# Nanobody changes against an NAD(P)-binding domain

The target was an NAD(P)-binding domain-containing protein from Clupeocephala, a group of bony fishes; the sequence may cover just one domain.

Target sequence: MSDSIKNVAIFGATGMTGLATLPIAVAAGYNVTVLVRDPAKLPDDHKASRVVVGDVLKKDDVKKTLEGQDAVIIILGTRNDLT

Starting nanobody: EVQLLESGGGLVQPGGSLRLSCAASGRTDSIYTMGWFRQAPGKGREFVATIDRSGKRIYYGDSVKGRFTISRDNSKNTAYLQMNSLRAEDTAVYYCAAGNTYDKKDGPEKGYDYWGQGTQVTVSS

Modelled complex:
Amino acid sequence: MSDSIKNVAIFGATGMTGLATLPIAVAAGYNVTVLVRDPAKLPDDHKASRVVVGDVLKKDDVKKTLEGQDAVIIILGTRNDLT
Amino acid sequence: EVQLLESGGGLVQPGGSLRLSCAASGRTDSIYTMGWFRQAPGKGREFVATIDRSGKRIYYGDSVKGRFTISRDNSKNTAYLQMNSLRAEDTAVYYCAAGNTYDKKDGPEKGYDYWGQGTQVTVSS
């Protein structure tokens, strides 16, 4: 099946779900862009193609993150609170 | 609201060395990537070097690889460019740049929001 999606943005990449999703998206062959407040929370060996350091509440940071993207993954507001 | 101040430019003989500094002030928490660009008279702006906040993502332009070294001191919000084995073609105004994005796919000038006024480097035989 042919798929023209190549560039993917992820919001919430440093949350529990986001940290699991980022390597899967990279392994699937996408060029992944992430918006993060603290890039130190990304693993040192992460393979994101682009990192935007900023805040989802700031329009300019969101705009930079979305520039040139074919698809968006939104993983915001999730906490690792299972019990 | 970030200000970048370059220093260390000057006149140097071929084969010589200079060290440029770029001090950032203001809202430095919005700075992740720092880099250097240069522009010779009548030419376009050329990428020289970039370094991220971690110091682990460092890239150089092909014309300066092996001769120039970028570093940064985050406690001083300052980036440095050590320029060795200088040649006449290195003569240019050197600009410091800073921003909150890092990658090299879209060209070296994208992702830099703040620019210094430049410092002149002249390599003259």

The target site centred on a strand from Arg50 to Val53, flanked by a loop containing Asp44 and His46 and a helix bearing Asp61 and Lys64. Nanobody numbering is sequential, and CDR1 to CDR3 are its binding loops.

Binding was never measured: every structure and outcome here came from a computer prediction. Each mutant was made from, and compared with, the best design so far, called the incumbent.

## Arginine 27 to glutamate

The binder's Arg27, in CDR1, made no steady target contact. The glutamate form was predicted to grip about as tightly, though its pose was uncertain. The charge here probably mattered little, and the starting design remained the incumbent.

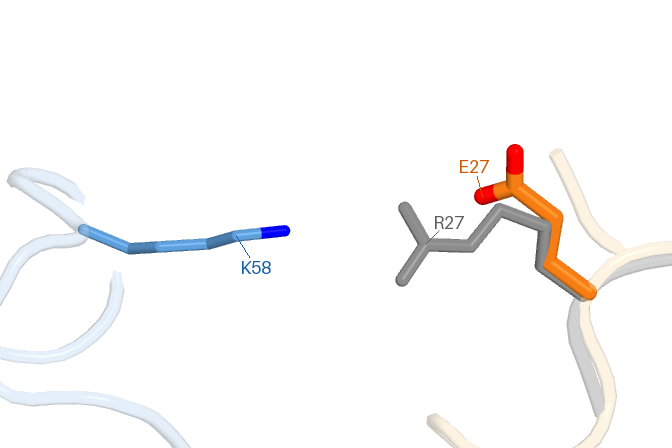
Arginine 27 to glutamate, overlaid on the earlier pose near Lys58, with the old side chain gray, the new one orange and target residues blue. Dashes in these pictures mark polar contacts in a single prediction; a bond that most other predictions lack is treated as absent in the text.

## Aspartate 113 to tyrosine

In CDR3, Asp113 formed a salt bridge, a pairing of opposite charges, with target Lys64. With tyrosine, predicted engagement was impaired, and the change was dropped. No reliable pose emerged, but losing the charge was a plausible cause.

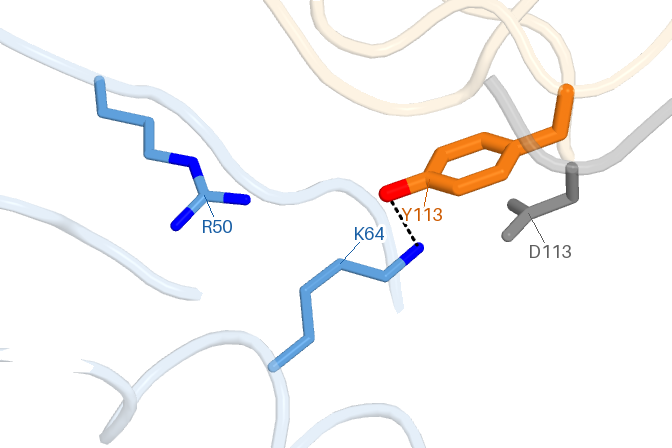
Aspartate 113 to tyrosine, with target Arg50 and Lys64.

## Threonine 101 to valine

Thr101, in CDR3, rested against target Arg50. With valine, predicted affinity rose sharply, and this mutant became the incumbent. Val101 touched target Val52 and Lys64 as well as Arg50, while binder Tyr32 gained contact with target Val51. Valine has a methyl where threonine has a hydroxyl, which probably suited a patch formed by Val52 and the hydrocarbon stems of arginine and lysine.

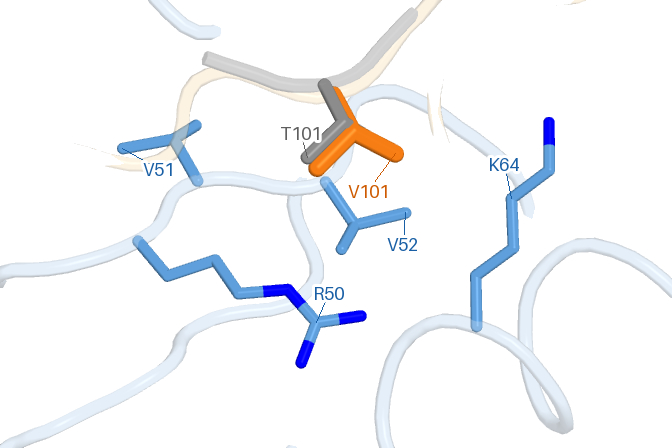
Threonine 101 to valine, with target Arg50, Val51, Val52 and Lys64.

## Aspartate 103 to glutamate

Asp103, in CDR3, lay against target Arg50 and formed a salt bridge with it. The glutamate form was modelled to hold about as tightly and was not adopted. These contacts survived, suggesting room for a longer acid.

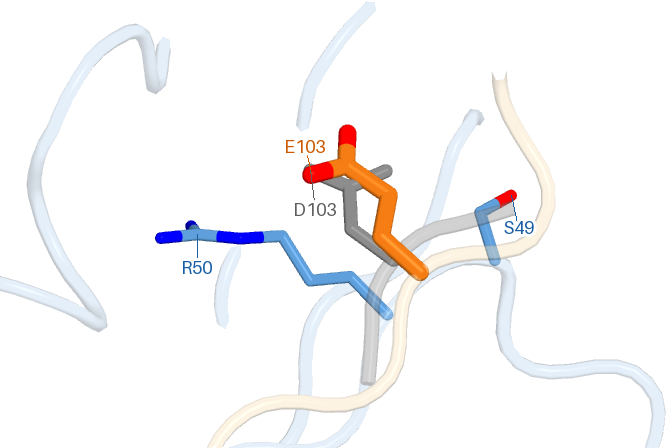
Aspartate 103 to glutamate, with target Ser49 and Arg50.

## Aspartate 113 to tyrosine, alongside Val101

In the Val101 incumbent, Asp113 still paired with target Lys64. Tyrosine severely impaired predicted engagement and was discarded. The pose was again uncertain, but better packing at position 101 apparently could not make up for replacing this small acid.

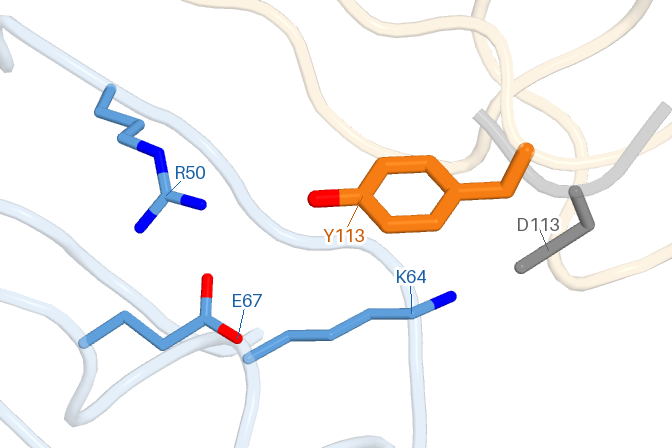
Aspartate 113 to tyrosine, with target Arg50, Lys64 and Glu67.

## Tyrosine 32 to serine

Tyr32, in CDR1, leaned on target Pro39, Val51 and Val53. With serine, computed affinity fell steeply, so tyrosine stayed. The model could not place the mutant with confidence; serine was presumably too small and polar to cover this hydrophobic patch.

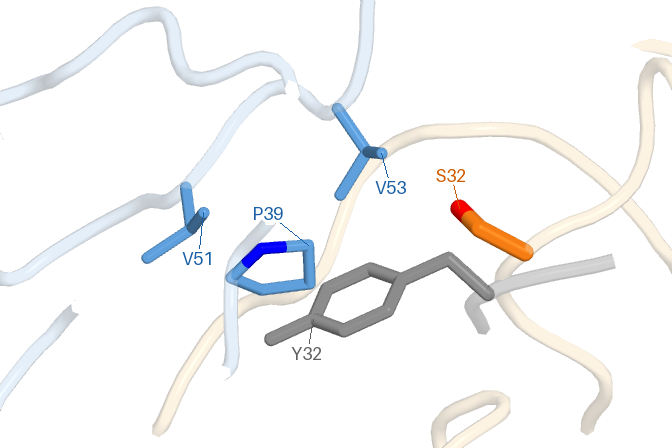
Tyrosine 32 to serine, with target Pro39, Val51 and Val53.

## Aspartate 103 to leucine

Binder Asp103 offered target Arg50 packing and an opposite charge. The leucine form was predicted to grip far less tightly and was rejected. Leucine kept only the packing. Binder Tyr102 gained contact with target Val51, but Tyr32 lost it, and CDR2's Lys56 and Arg57 lost their bonds to target Asp44. The salt bridge may have helped align the wider interface.

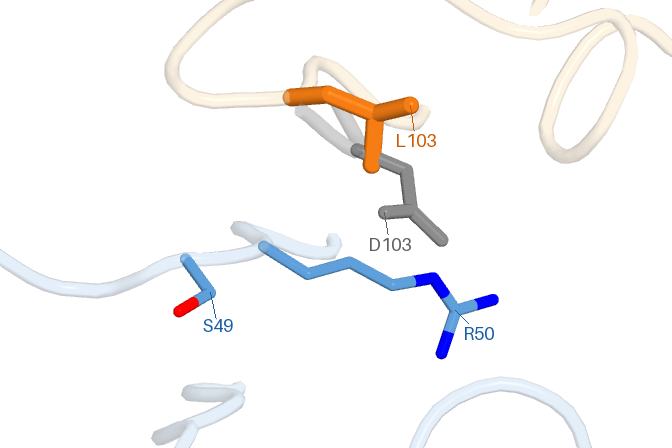
Aspartate 103 to leucine, with target Ser49 and Arg50.

## Asparagine 100 to phenylalanine

Asn100, in CDR3, hydrogen-bonded to the backbone of target Val53 through its own backbone and side chain, and also to target Asp61 and Lys64. Phenylalanine greatly weakened predicted engagement and was not kept. No trustworthy pose resulted, but its ring could not have replaced an amide that both donates and accepts hydrogen bonds.

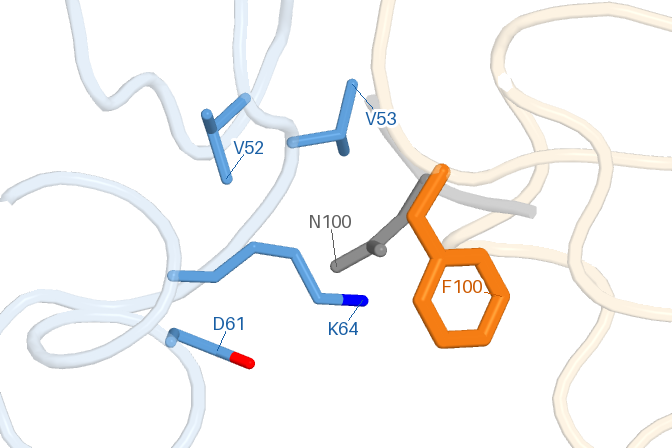
Asparagine 100 to phenylalanine, with target Val52, Val53, Asp61 and Lys64.

## Aspartate 113 to asparagine

Asp113, the partner of target Lys64, was exchanged for its neutral look-alike. Predicted affinity dropped markedly, and the incumbent stood. Asn113 made no steady target contact, binder Asn100 lost its hydrogen bond to target Asp61, and binder Arg57 lost its bond to the target's Asp44 backbone. Since the shape barely changed, the missing charge was the likely cause.

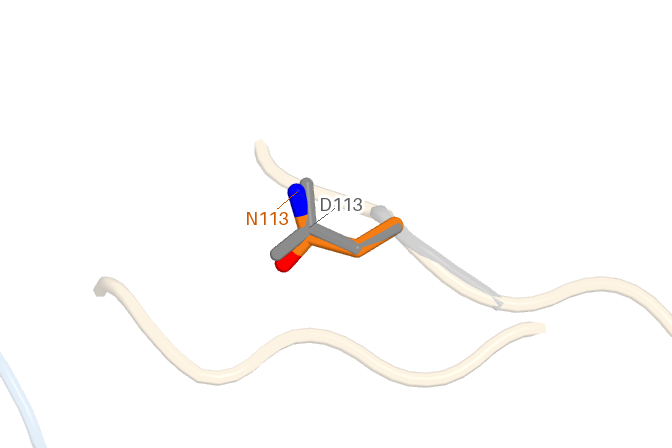
Aspartate 113 to asparagine, with the old binder overlaid on the new pose and no target residue near enough to draw.

## Lysine 110 to asparagine

Lys110, in CDR3, lay against target Glu67 in a salt bridge. The asparagine form was expected to grip about as well and was not carried forward. Asn110 only grazed Glu67, so lysine's salt bridge seemed to contribute little.

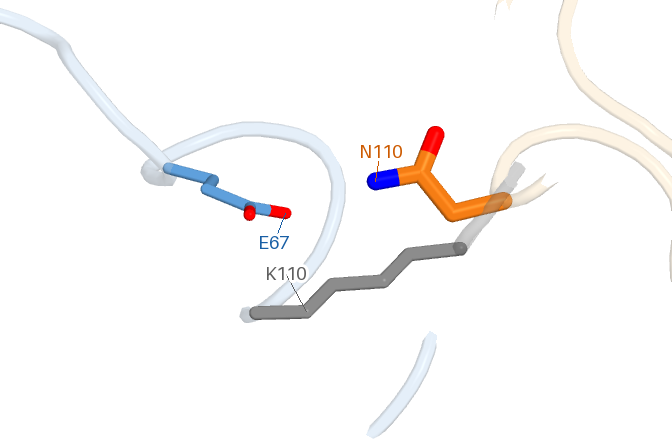
Lysine 110 to asparagine, with target Glu67.

## Asparagine 100 to valine

Binder Asn100 linked target Val53, Asp61 and Lys64 through hydrogen bonds. With valine, predicted engagement suffered badly, and asparagine stayed. The pose was unreliable, but since a small nonpolar residue fared poorly too, the loss of the amide seemed a better explanation than bulk.

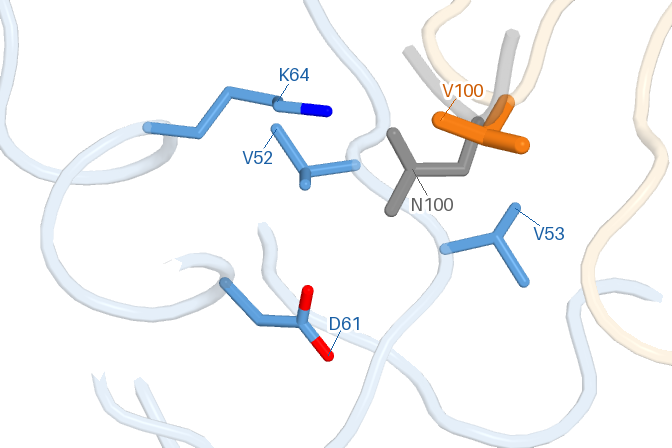
Asparagine 100 to valine, with target Val52, Val53, Asp61 and Lys64.

## Arginine 57 to lysine

Arg57, in CDR2, hydrogen-bonded to the backbone of target Pro43 and Asp44, and both touched and bonded to His46. With lysine, computed affinity held steady, and the incumbent was retained. Lys57 lay against His46 and bonded to the backbone there and at Asp44, suggesting that either long, positive donor suited this loop.

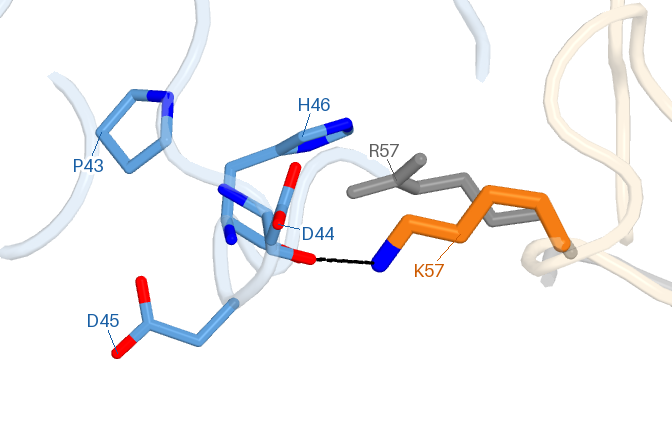
Arginine 57 to lysine, with target Pro43, Asp44, Asp45 and His46.

## Lysine 110 to arginine

The incumbent's Lys110 touched target Glu67 and paired with its charge. The arginine form was predicted to grip more tightly and became the incumbent. Arg110 kept these contacts, despite approaching the like-charged target Arg50. Its broader tip may have fitted Glu67 better, but the contacts did not clearly explain the gain.

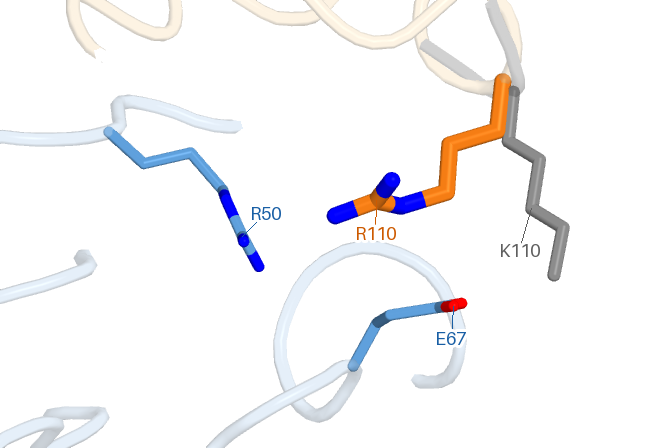
Lysine 110 to arginine, with target Arg50 and Glu67.

## Aspartate 103 to tyrosine

Binder Asp103 still lay against target Arg50 in a salt bridge. Tyrosine impaired predicted engagement and was set aside. It touched Arg50 without pairing charges. Binder Tyr102 and Lys104 gained packing with target Val51 and Lys47 respectively, while binder Tyr32 and Arg110 lost theirs with Val51 and Glu67. As with leucine, packing seemed a poor substitute for an acid.

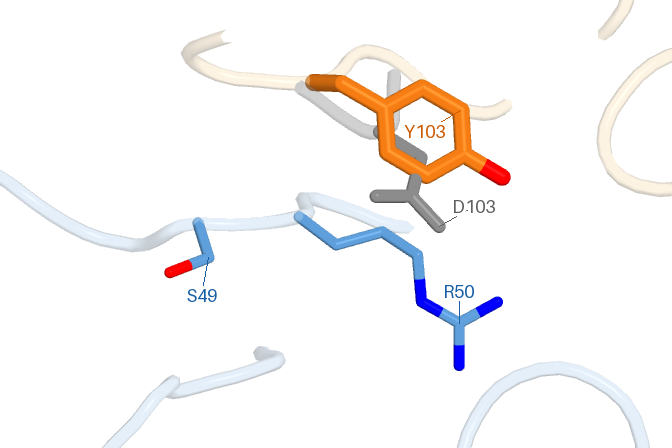
Aspartate 103 to tyrosine, with target Ser49 and Arg50.

## Aspartate 113 to glutamate

Asp113, paired with target Lys64, was lengthened by one carbon. Modelled affinity went down steeply, so aspartate stayed. The salt bridge survived, but binder Tyr32, Val101 and Arg110 lost packing against target Val51, Lys64 and Glu67 respectively. The longer acid probably shifted the fit, implying that length mattered here as well as charge.

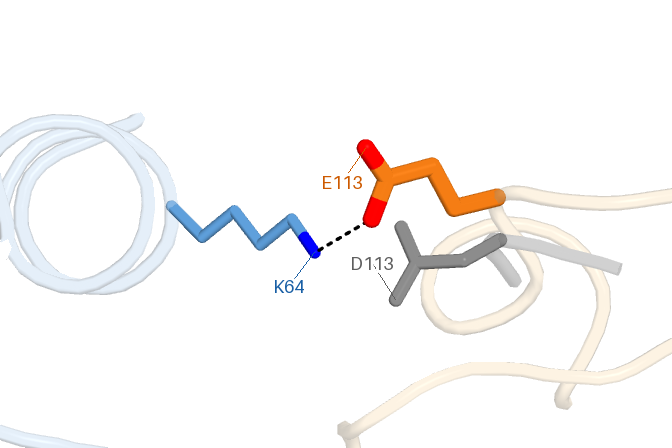
Aspartate 113 to glutamate, with target Lys64.

## Lysine 104 to tyrosine

Lys104, in CDR3, touched target Ser49, and their backbones were hydrogen-bonded. The tyrosine form was predicted to grip less tightly and was dropped. It kept those contacts and reached target His46, while binder Lys105 met target Asn31. However, binder Val101 and Arg110 lost packing with target Lys64 and Glu67, so the ring may have nudged CDR3 out of place.

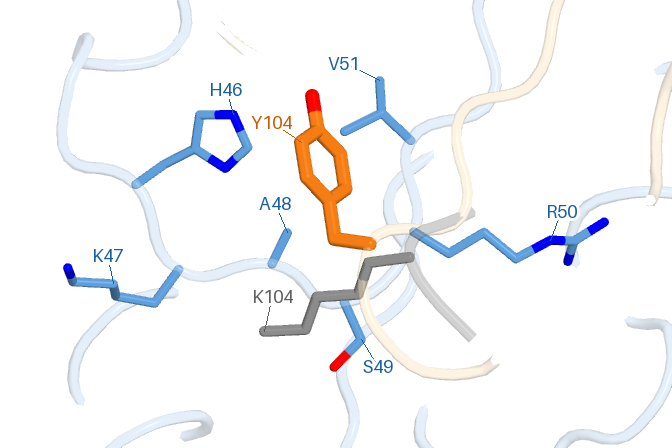
Lysine 104 to tyrosine, with the target stretch from His46 to Val51.

## Valine 101 to glutamate

Binder Val101 nestled among target Arg50, Val52 and Lys64. Glutamate greatly impaired predicted engagement and was rejected. It formed salt bridges with Arg50 and Lys64 and still touched Val52. Binder Tyr102 replaced Tyr32 against target Val51, and binder Arg57 lost hydrogen bonds to target Asp44 and His46. Stripping water from an acid in this greasy patch probably cost more than the salt bridges repaid.

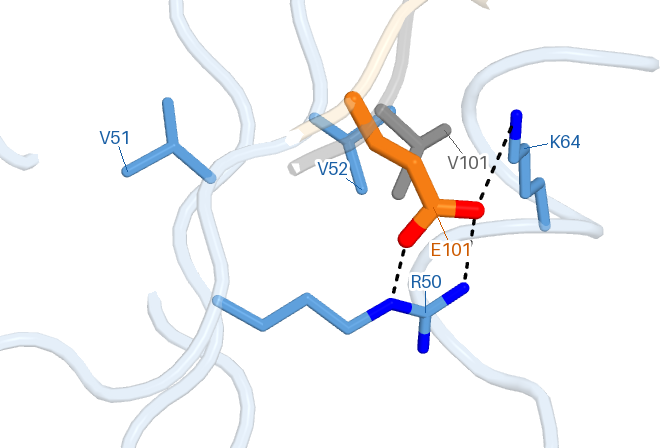
Valine 101 to glutamate, with target Arg50, Val51, Val52 and Lys64.

## Glycine 111 to tyrosine

Gly111, in CDR3, had no steady target contact. With tyrosine, predicted affinity went up, and this mutant became the incumbent. Tyr111 hydrogen-bonded to target Arg50, probably helping by reaching a partner that glycine, with no side chain, could not.

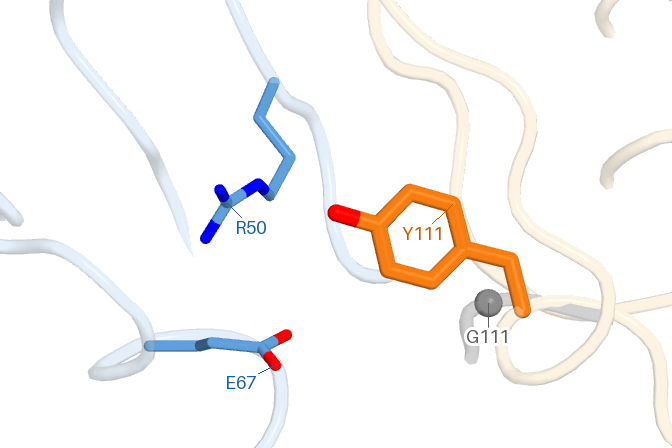
Glycine 111 to tyrosine, with target Arg50 and Glu67.

## Arginine 57 to glutamate

Binder Arg57 hydrogen-bonded to the target's Asp44 backbone and to His46, which it also lay against. The glutamate form was expected to grip less tightly and was not kept. Glu57 made no steady contact. Unlike arginine or lysine, it could not donate hydrogen bonds to backbone carbonyls, and the acidic loop may have repelled it.

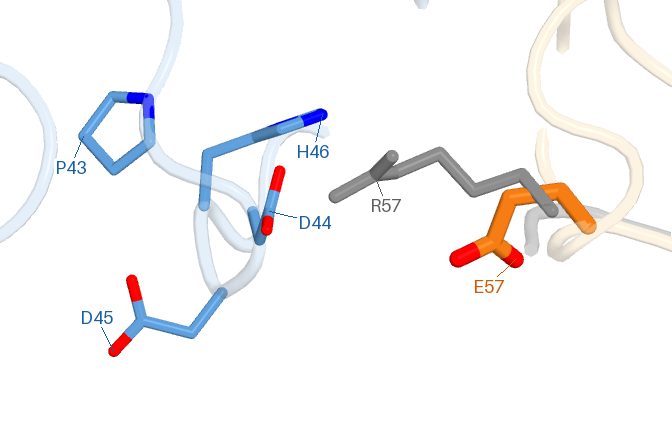
Arginine 57 to glutamate, with target Pro43, Asp44, Asp45 and His46.

## The resulting design

The best design combined threonine 101 to valine, lysine 110 to arginine and glycine 111 to tyrosine. It was predicted to bind far better than the start, with a confidently modelled interface.

Final sequence: EVQLLESGGGLVQPGGSLRLSCAASGRTDSIYTMGWFRQAPGKGREFVATIDRSGKRIYYGDSVKGRFTISRDNSKNTAYLQMNSLRAEDTAVYYCAAGNVYDKKDGPERYYDYWGQGTQVTVSS

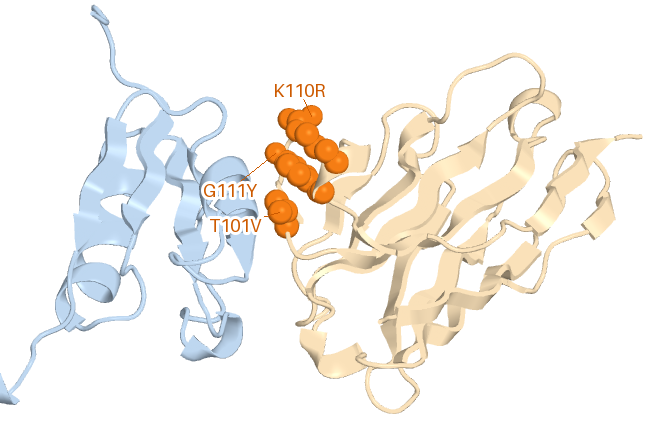
The final complex, with the target pale blue, the binder pale orange and the changed side chains as orange spheres.

## What this target wants from a binder

The predictions favored a CDR3 running along the target strand, with the backbones of binder Asn100, Tyr102 and Lys104 bonded to those of target Val53, Val51 and Ser49. Position 100 needed its amide, while 101 did best with a small hydrophobic side chain against target Val52. Binder Tyr32 supplied a ring to cover target Pro39, Val51 and Val53.

Around this core, they favored either acid at binder position 103 and tyrosine at 111, both facing target Arg50; aspartate specifically at 113, facing Lys64; and arginine at 110, facing Glu67. A long, positive donor at binder position 57 suited the target's Asp44–His46 loop.

They disfavored nonpolar residues at binder position 100, serine at 32, acids at 57 or 101, tyrosine at 104, neutral residues at 103 or 113, and a longer acid at 113. Even a new salt bridge could accompany weaker predicted binding when contacts elsewhere were lost.